Client: The target is an HNH endonuclease from Stenotrophomonas: MIGRLFERLMGASLPTLQEGRPGTALLQALGSGDYGRLRTATATVALTRDAGVLDDLVAQLPYVEAARARYTTDPRWIREHYELDFVLRKLRYWRDGSGCLCQLYPHWMHYQPGREVASGHVLPLATGVADGGWGDTLDATCTVCGRGWRCTDREYHAPWWEWTPRPPA

The starting nanobody, numbered sequentially, is: QGQLVESGGGLVQPGGSLRLSCADAGSITDSPLLAWYRQAPGKERELVARIIGGSDIVYADFVKGRFTISRDNAKSTLYLQMNSLKPEDTAMYYCARLAIGSDDIEAYWGQGTRVTVSA

The two are predicted to dock like this:
């Protein structure tokens, strides 16, 4: 297998993980050097609201930082940068008690509005078309903090979703 | 089609300013992730700034508030405003756009524009 991981991807070893902790499987995937596993683990981190999992990942934040550092400088790693930078953003946001998790919606392009509606995280209010005709919109309100959002359904080789704050009512 | 063209580089004195532009035939408007990278002589290519959608911006630590990334979707153009330039900013500057969601991520790079900061 001549996958994306070089034999000496920066050469640095990752901290040792403890078995049986809530975050261990996710951390193993985040540090695996395999983009498919990284992408899947990033989605799990992005979607979870489980405080036990998030607290455990935050307790092991240096592991994620070390995993991210293995991908520095070479632009071939832009997608790995993207995924790990989001994981770090969410974990730091959680660590710092920065506010409602819905504030992360603009920071990961795969927050699907249908999934957030089905999960009860937002209440849908209205549909429309983005200014300039670039995709359909959903206006929604966060069920936790009341923040208004507009989600634009965009496509570039694959669908992605752009979340922007709605003006106050 | 996916051809990105950078412009706006040049020779500038320390403390000066440049505005880099990166344009294409429309793909920037819909691209979820846009970035500026740079490569100095003898160094590896490094991130300068990136933007996801219209609102998620990350700058490298060395930027220290001197550079501003922005996008103009109507013109399908990505910008990097560079102020307070230093000799260590001397590099070839590249724009990139990223497609995510297929079997592989496609990254599209420009040819680069040269920035030289010398006393």
């Amino acid at each position: 297998m001549i996958g994306r991981l070089f034999e000496r991807l920066m050469g640095a070893s990752l901290p040792t993980l403890q078995e049986g902790r809530p975050g261990t499987a996710l951390l193993q995937a985040l540090g695996s050097g395999d983009y498919g596993r990284l992408r899947t683990a990033t989605a799990t981190v992005a979607l979870t609201r489980d405080a036990g999992v998030l607290d455990d990942l935050v307790a092991q934040l240096p592991y994620v930082e070390a995993a991210r550092a293995r991908y520095t400088t070479d632009p071939r790693w832009i997608r790995e940068h993207y995924e790990l930078d989001f994981v770090l953003r969410k974990l730091r946001y959680w660590r710092d008690g920065s506010g409602c998790l819905c504030q992360l919606y603009p920071h990961w392009m795969h927050y699907q509005p249908g999934r957030e509606v089905a999960s009860g995280h937002v209440l849908p209010l209205a549909t429309g078309v983005a200014d300039g005709g670039w995709g359909d919109t959903l206006d929604a309100t966060c069920t936790v903090c009341g923040r208004g959002w507009r989600c634009t359904d965009r496509e570039y080789h694959a669908p992605w979703w752009e979340w922007t704050p709605r003006p106050p009512a | 089609q996916g051809q990105l063209v950078e412009s706006g580089g040049g020779l500038v004195q320390p403390g000066g300013s440049l505005r880099l532009s990166c344009a294409d035939a429309g793909s920037i408007t819909d691209s979820p992730l846009l970035a500026w990278y740079r490569q100095a002589p003898g160094k590896e290519r490094e991130l300068v700034a990136r933007i996801i959608g219209g609102s998620d911006i990350v700058y490298a630590d060395f930027v220290k508030g001197r550079f501003t990334i922005s996008r103009d979707n109507a013109k399908s153009t990505l910008y990097l405003q560079m102020n307070s330039l230093k000799p260590e900013d001397t590099a070839m500057y590249y724009c990139a756009r990223l497609a995510i969601g297929s079997d592989d991520i496609e990254a599209y790079w420009g040819q680069g524009t040269r920035v030289t900061v010398s006393a």

Consultant: Every structure and binding effect here is predicted by computation rather than measured.

Client: In the first trial, does Leu98 to Trp make the binder stick better to the target?

Consultant: Yes, it improves predicted binding and is kept. Both side chains at this CDR3 position rest against target Ile78, but the broad indole may cover that hydrophobic residue more fully. Binder Ile105 also reaches Ile78, while binder Leu33, Tyr37 and Arg45 lose contacts.

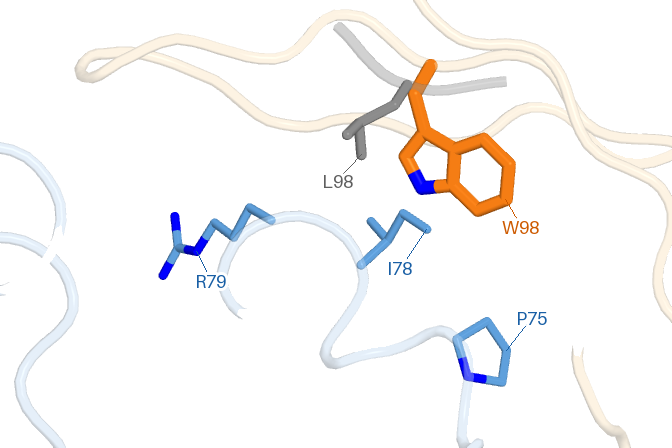
Leu98 to Trp, with the old side chain gray, the new one orange, and target Pro75, Ile78 and Arg79 blue. Throughout, dashed lines are the polar contacts of just the one model drawn; the description keeps to bonds found in a majority of the models.

Client: Is the binder worse after Leu33 to Ile than the best design so far?

Consultant: No, it is predicted to bind about the same, so Leu33 stays. Either isomer touches target Ile78 from CDR1, suggesting that they provide similar hydrophobic packing.

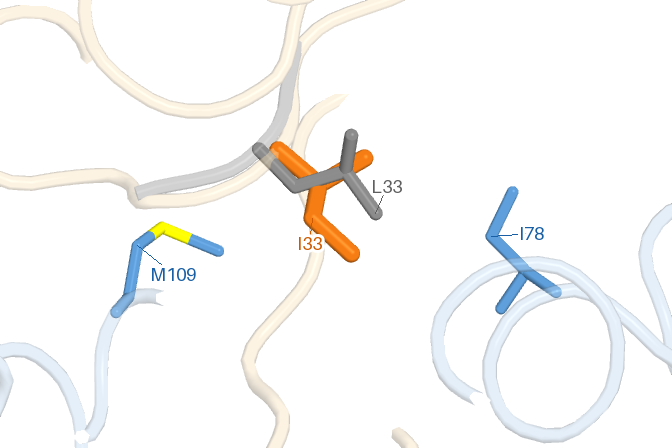
Leu33 to Ile, with target Ile78 and Met109.

Client: Is binding gained or reduced with Pro32 to Leu plus Gly53 to Arg?

Consultant: Greatly reduced, by prediction, so both are dropped. Pro32 in CDR1 nestles against target Met109, Tyr156 and Trp160, and Gly53 in CDR2 grazes target Trp160 and Glu162. The variant cannot be placed reliably on the target, so its contacts are unknown. Larger side chains may crowd this area, but neither substitution can be blamed alone.

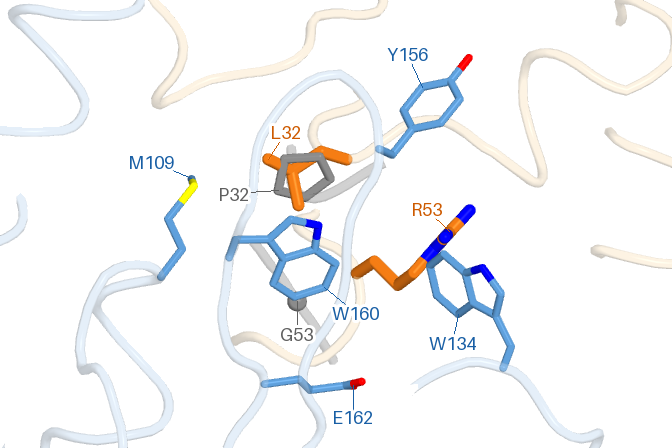
Pro32 to Leu and Gly53 to Arg, with target Met109, Tyr156, Trp160 and Glu162.

Client: True or false: relative to the best design so far, Arg97 to Met would favor binding.

Consultant: False; predicted binding is essentially unaffected, and Arg97 stays. This CDR3 position trades a hydrogen bond to target Tyr156 for packing against it, joined by binder Tyr108. The loss and gain may cancel.

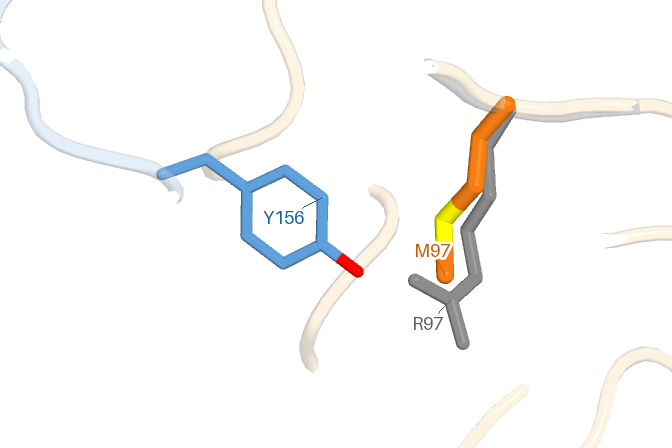
Arg97 to Met, with target Tyr156.

Client: With Ile52 to Thr and Arg97 to Thr, would the binder lose grip?

Consultant: No, its grip is expected to tighten, and both carry forward. Thr52 in CDR2 keeps isoleucine's contact with target Tyr82, while Thr97 lies against target Tyr156 instead of hydrogen bonding to it. Binder Arg50 reaches target Ile78, and binder Asp30 gains a salt bridge to target Arg154, although binder Arg71 brings a like charge near that arginine. Smaller side chains may let the surfaces settle together, but their separate contributions are unknown.

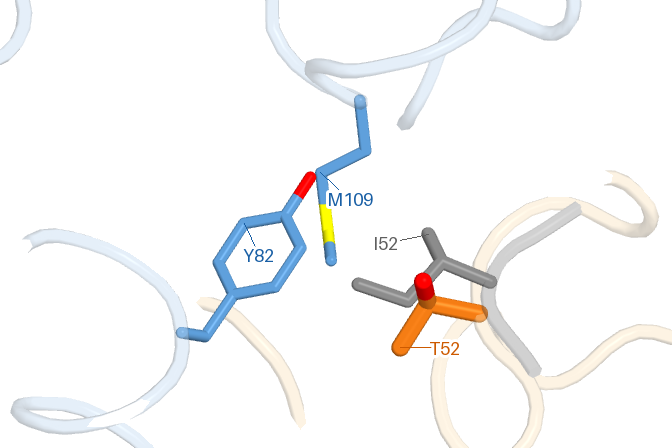
Ile52 to Thr, with target Tyr82 and Met109.

Client: Do Ala99 to Asp and Ser102 to Met make the binder stick better?

Consultant: Yes, modelled binding improves, and both CDR3 substitutions are kept. Asp99 retains alanine's packing against target His157 and adds a hydrogen bond, a natural role for a carboxylate. Met102, like serine, only brushes target Arg79. The binder also shifts, gaining backbone hydrogen bonds to target Thr73 and Glu162 and losing the salt bridge to target Arg154, so the gain cannot be traced to one change.

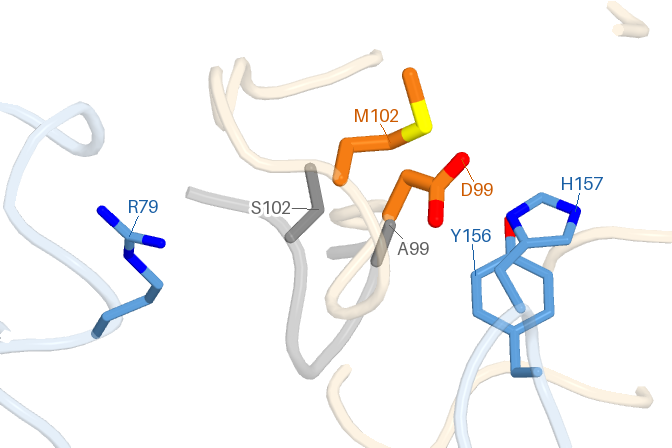
Ala99 to Asp and Ser102 to Met, with target Arg79, Tyr156 and His157.

Client: Is the binder worse after Pro32 to Asp and Asp99 to Asn?

Consultant: Yes, it is predicted to bind far worse, and neither is kept. Asp32 still touches target Met109 and Trp160 but loses Tyr156, while Asn99 stays against target His157 without the hydrogen bond. The binder shifts as well. Putting a charge in a hydrophobic patch is plausibly costly, though this trial does not separate the substitutions.

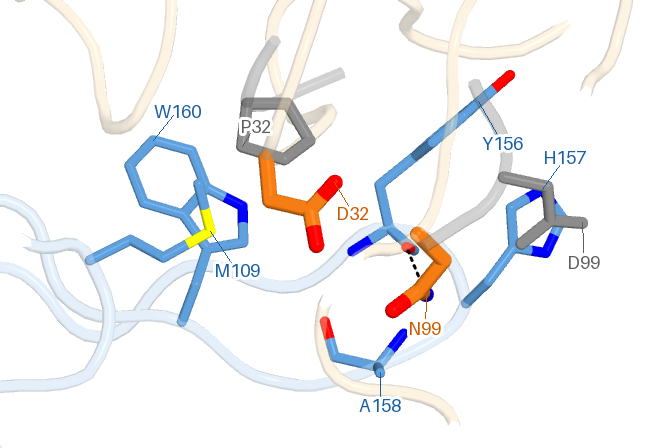
Pro32 to Asp and Asp99 to Asn, with target Met109, Tyr156, His157 and Trp160.

Client: Is binding gained or reduced with Arg50 to Tyr?

Consultant: Gained, in the prediction, so Tyr50 carries forward. In CDR2, arginine touches target Tyr82 and forms a salt bridge with target Asp85. Tyrosine hydrogen bonds to that aspartate and packs against both target Ile78 and Tyr82, so a ring with a polar tip seems to suit this mixed surface. Among other changes, binder Asp30 regains its salt bridge and binder Asp99 loses its hydrogen bond.

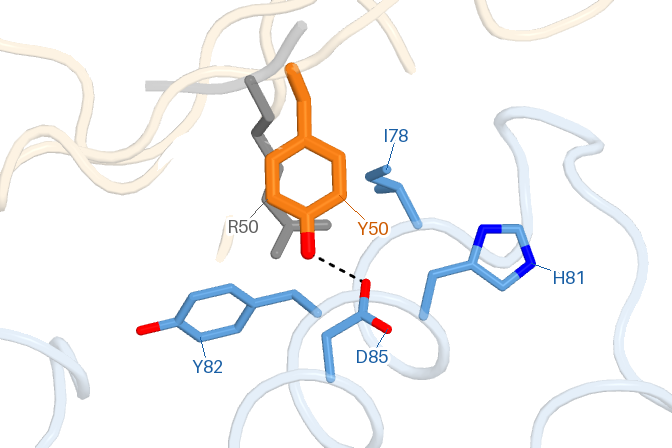
Arg50 to Tyr, with target Ile78, His81, Tyr82 and Asp85.

Client: True or false: Gly54 to Trp with Asp56 to Leu would favor binding.

Consultant: False; this CDR2 pair is predicted to disfavor binding and is dropped. Gly54 skims target Pro106, and Trp54 merely skims target Glu162. Asp56 makes a salt bridge with target Arg89 and a hydrogen bond to target His107. Leu56 offers only packing, against those residues and target Tyr82 and Phe86, which may not repay the lost polar bonds.

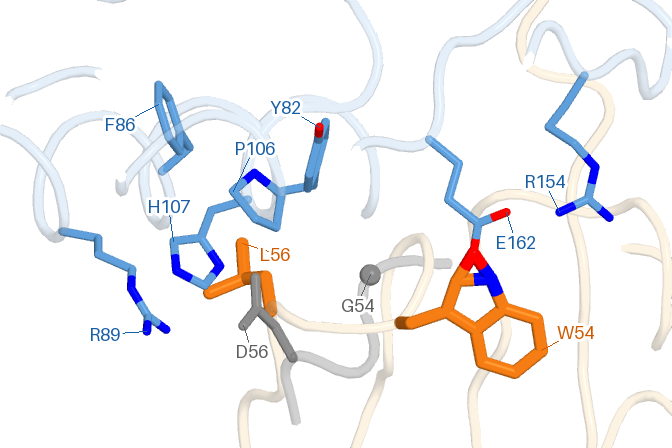
Gly54 to Trp and Asp56 to Leu, with target Tyr82, Phe86, Arg89, Pro106, His107 and Glu162.

Client: If the Gly101 to Glu variant were made, would it lose grip?

Consultant: No, its computed grip stays about the same, and Gly101 remains. This CDR3 glycine lightly touches target Arg79 and Ala158. Glutamate leans on Ala158 but forms no salt bridge, which may be why it adds little.

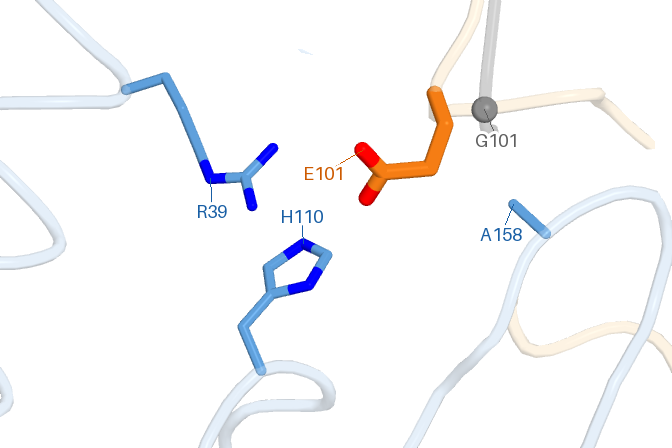
Gly101 to Glu, with target Arg39, His110 and Ala158.

Client: Does Pro32 to Tyr make the binder stick better?

Consultant: No, it makes predicted binding worse, so proline stays. Tyrosine keeps target Met109 and Trp160 and adds packing and a hydrogen bond with target Tyr82. However, it loses target Tyr156, and binder Tyr50 parts from Tyr82, so the new contacts seem to come at the expense of better ones.

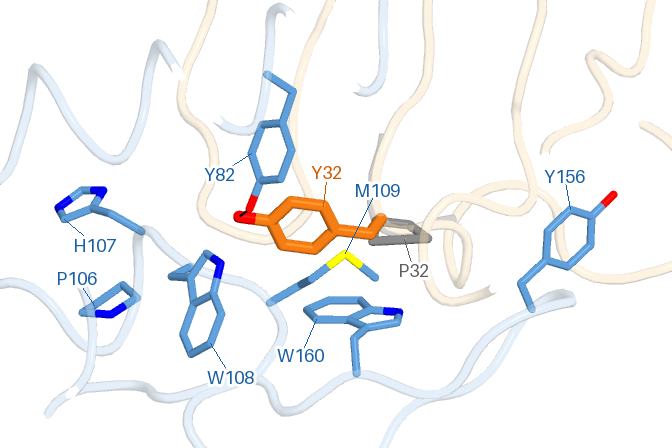
Pro32 to Tyr, with target Tyr82, Met109, Tyr156 and Trp160.

Client: Is the binder worse after Asp56 to Val than the best design so far?

Consultant: Yes, predicted binding is far worse, and Asp56 stays. Valine still touches target His107 but loses both the hydrogen bond to it and the salt bridge with target Arg89. No other contacts change, which points to the carboxylate as the important feature.

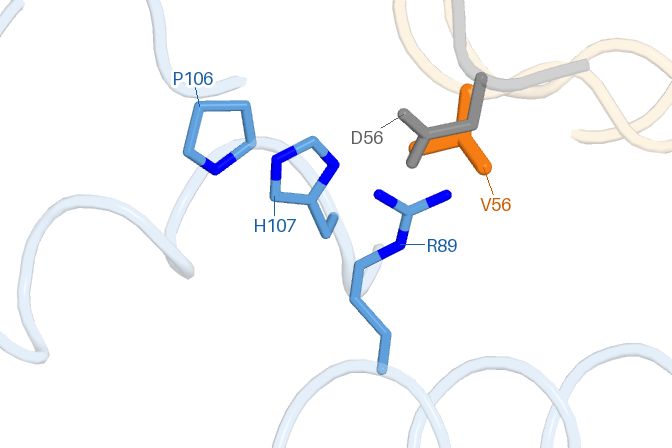
Asp56 to Val, with target Arg89, Pro106 and His107.

Client: Is binding gained or reduced with Pro32 to Val?

Consultant: Sharply reduced in the model, so valine is rejected. It holds target Met109 and Trp160 but loses Tyr156, which now hydrogen bonds to binder Asp24. Similar size and hydrophobicity appear insufficient; proline's ring may also hold the loop in a useful shape.

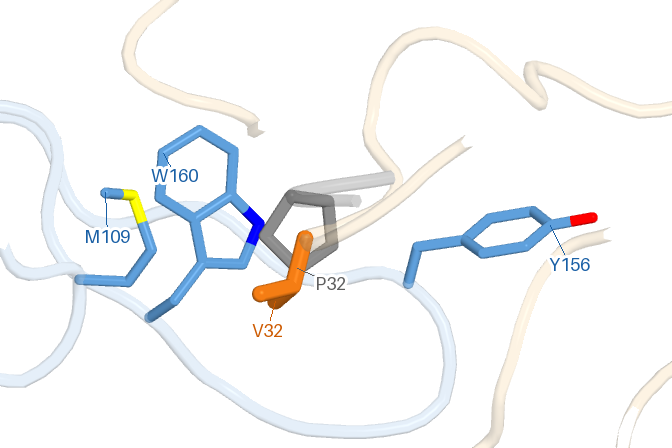
Pro32 to Val, with target Met109, Tyr156 and Trp160.

Client: True or false: Tyr50 to Arg with Trp98 to Leu would favor binding.

Consultant: False; it is expected to disfavor binding strongly, so both aromatics stay. Arg50 recovers its salt bridge with target Asp85 but gives up tyrosine's packing against target Ile78 and Tyr82. Leu98 touches target Arg79 instead of Ile78. Both positions thus leave Ile78, a plausible cost given that each aromatic helps when introduced alone.

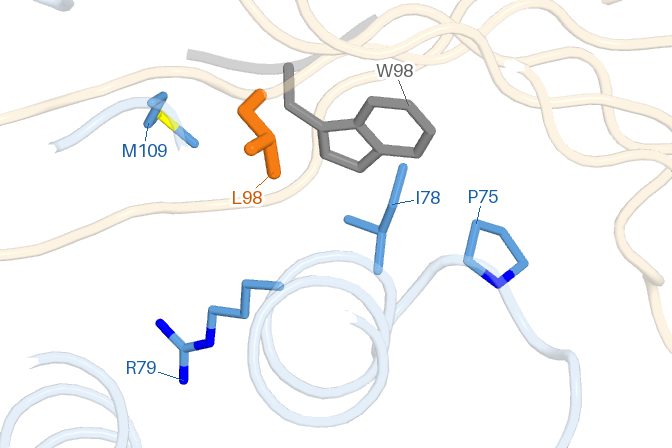
Trp98 to Leu, with target Pro75, Ile78, Arg79 and Met109.

Client: Would a Pro32 to Ser variant lose grip?

Consultant: Yes, its predicted grip loosens, and proline is retained. Serine keeps target Met109 and Trp160 but loses Tyr156, as aspartate, tyrosine and valine do. The contacts do not explain why serine costs less than valine.

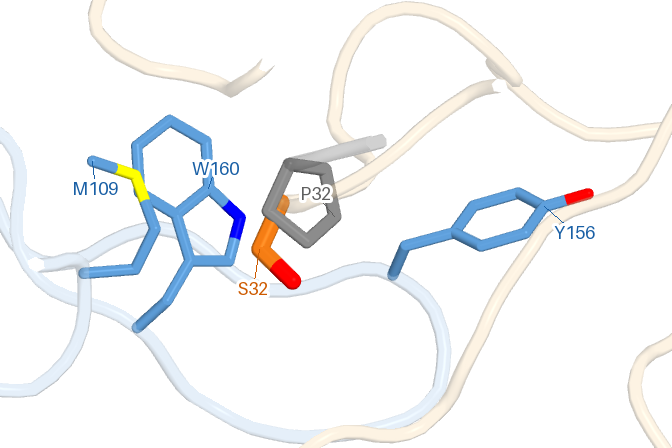
Pro32 to Ser, with target Met109, Tyr156 and Trp160.

Client: Which design is best overall?

Consultant: The one combining Arg50 to Tyr, Ile52 to Thr, Arg97 to Thr, Leu98 to Trp, Ala99 to Asp and Ser102 to Met. It is predicted to bind far better than the starting design, with a confidently modelled interface.

Its sequence is: QGQLVESGGGLVQPGGSLRLSCADAGSITDSPLLAWYRQAPGKERELVAYITGGSDIVYADFVKGRFTISRDNAKSTLYLQMNSLKPEDTAMYYCATWDIGMDDIEAYWGQGTRVTVSA

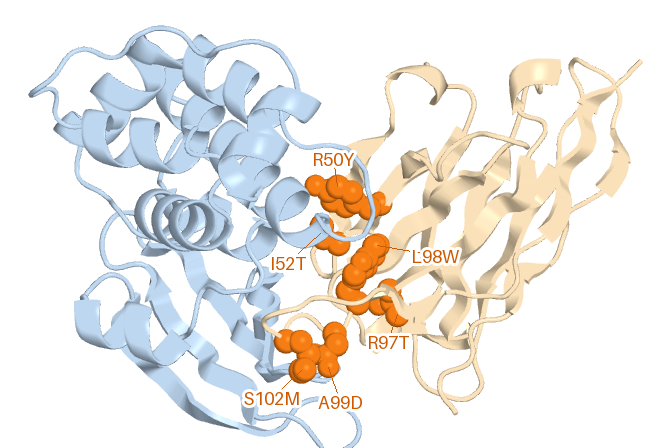
The final complex, with the target pale blue, the binder pale orange and the substituted side chains as orange spheres.

Client: What does this target want from a binder?

Consultant: The predictions favor aromatics at binder positions 50 and 98 over target Ile78, with Tyr50 also reaching target Tyr82 and Asp85. They favor proline at 32 against target Met109, Tyr156 and Trp160, and aspartate at 56 facing target Arg89 and His107. Binder Thr52 with Thr97, and Asp99 with Met102, are supported only as pairs. Binder Asp30 bridges to target Arg154, and framework Tyr37 and Trp109 cover target Pro75, though no trial varies them.

The predictions argue against replacing binder Pro32, making position 56 hydrophobic or removing both aromatics. Extra contacts alone are a poor guide, especially when they displace well-matched ones.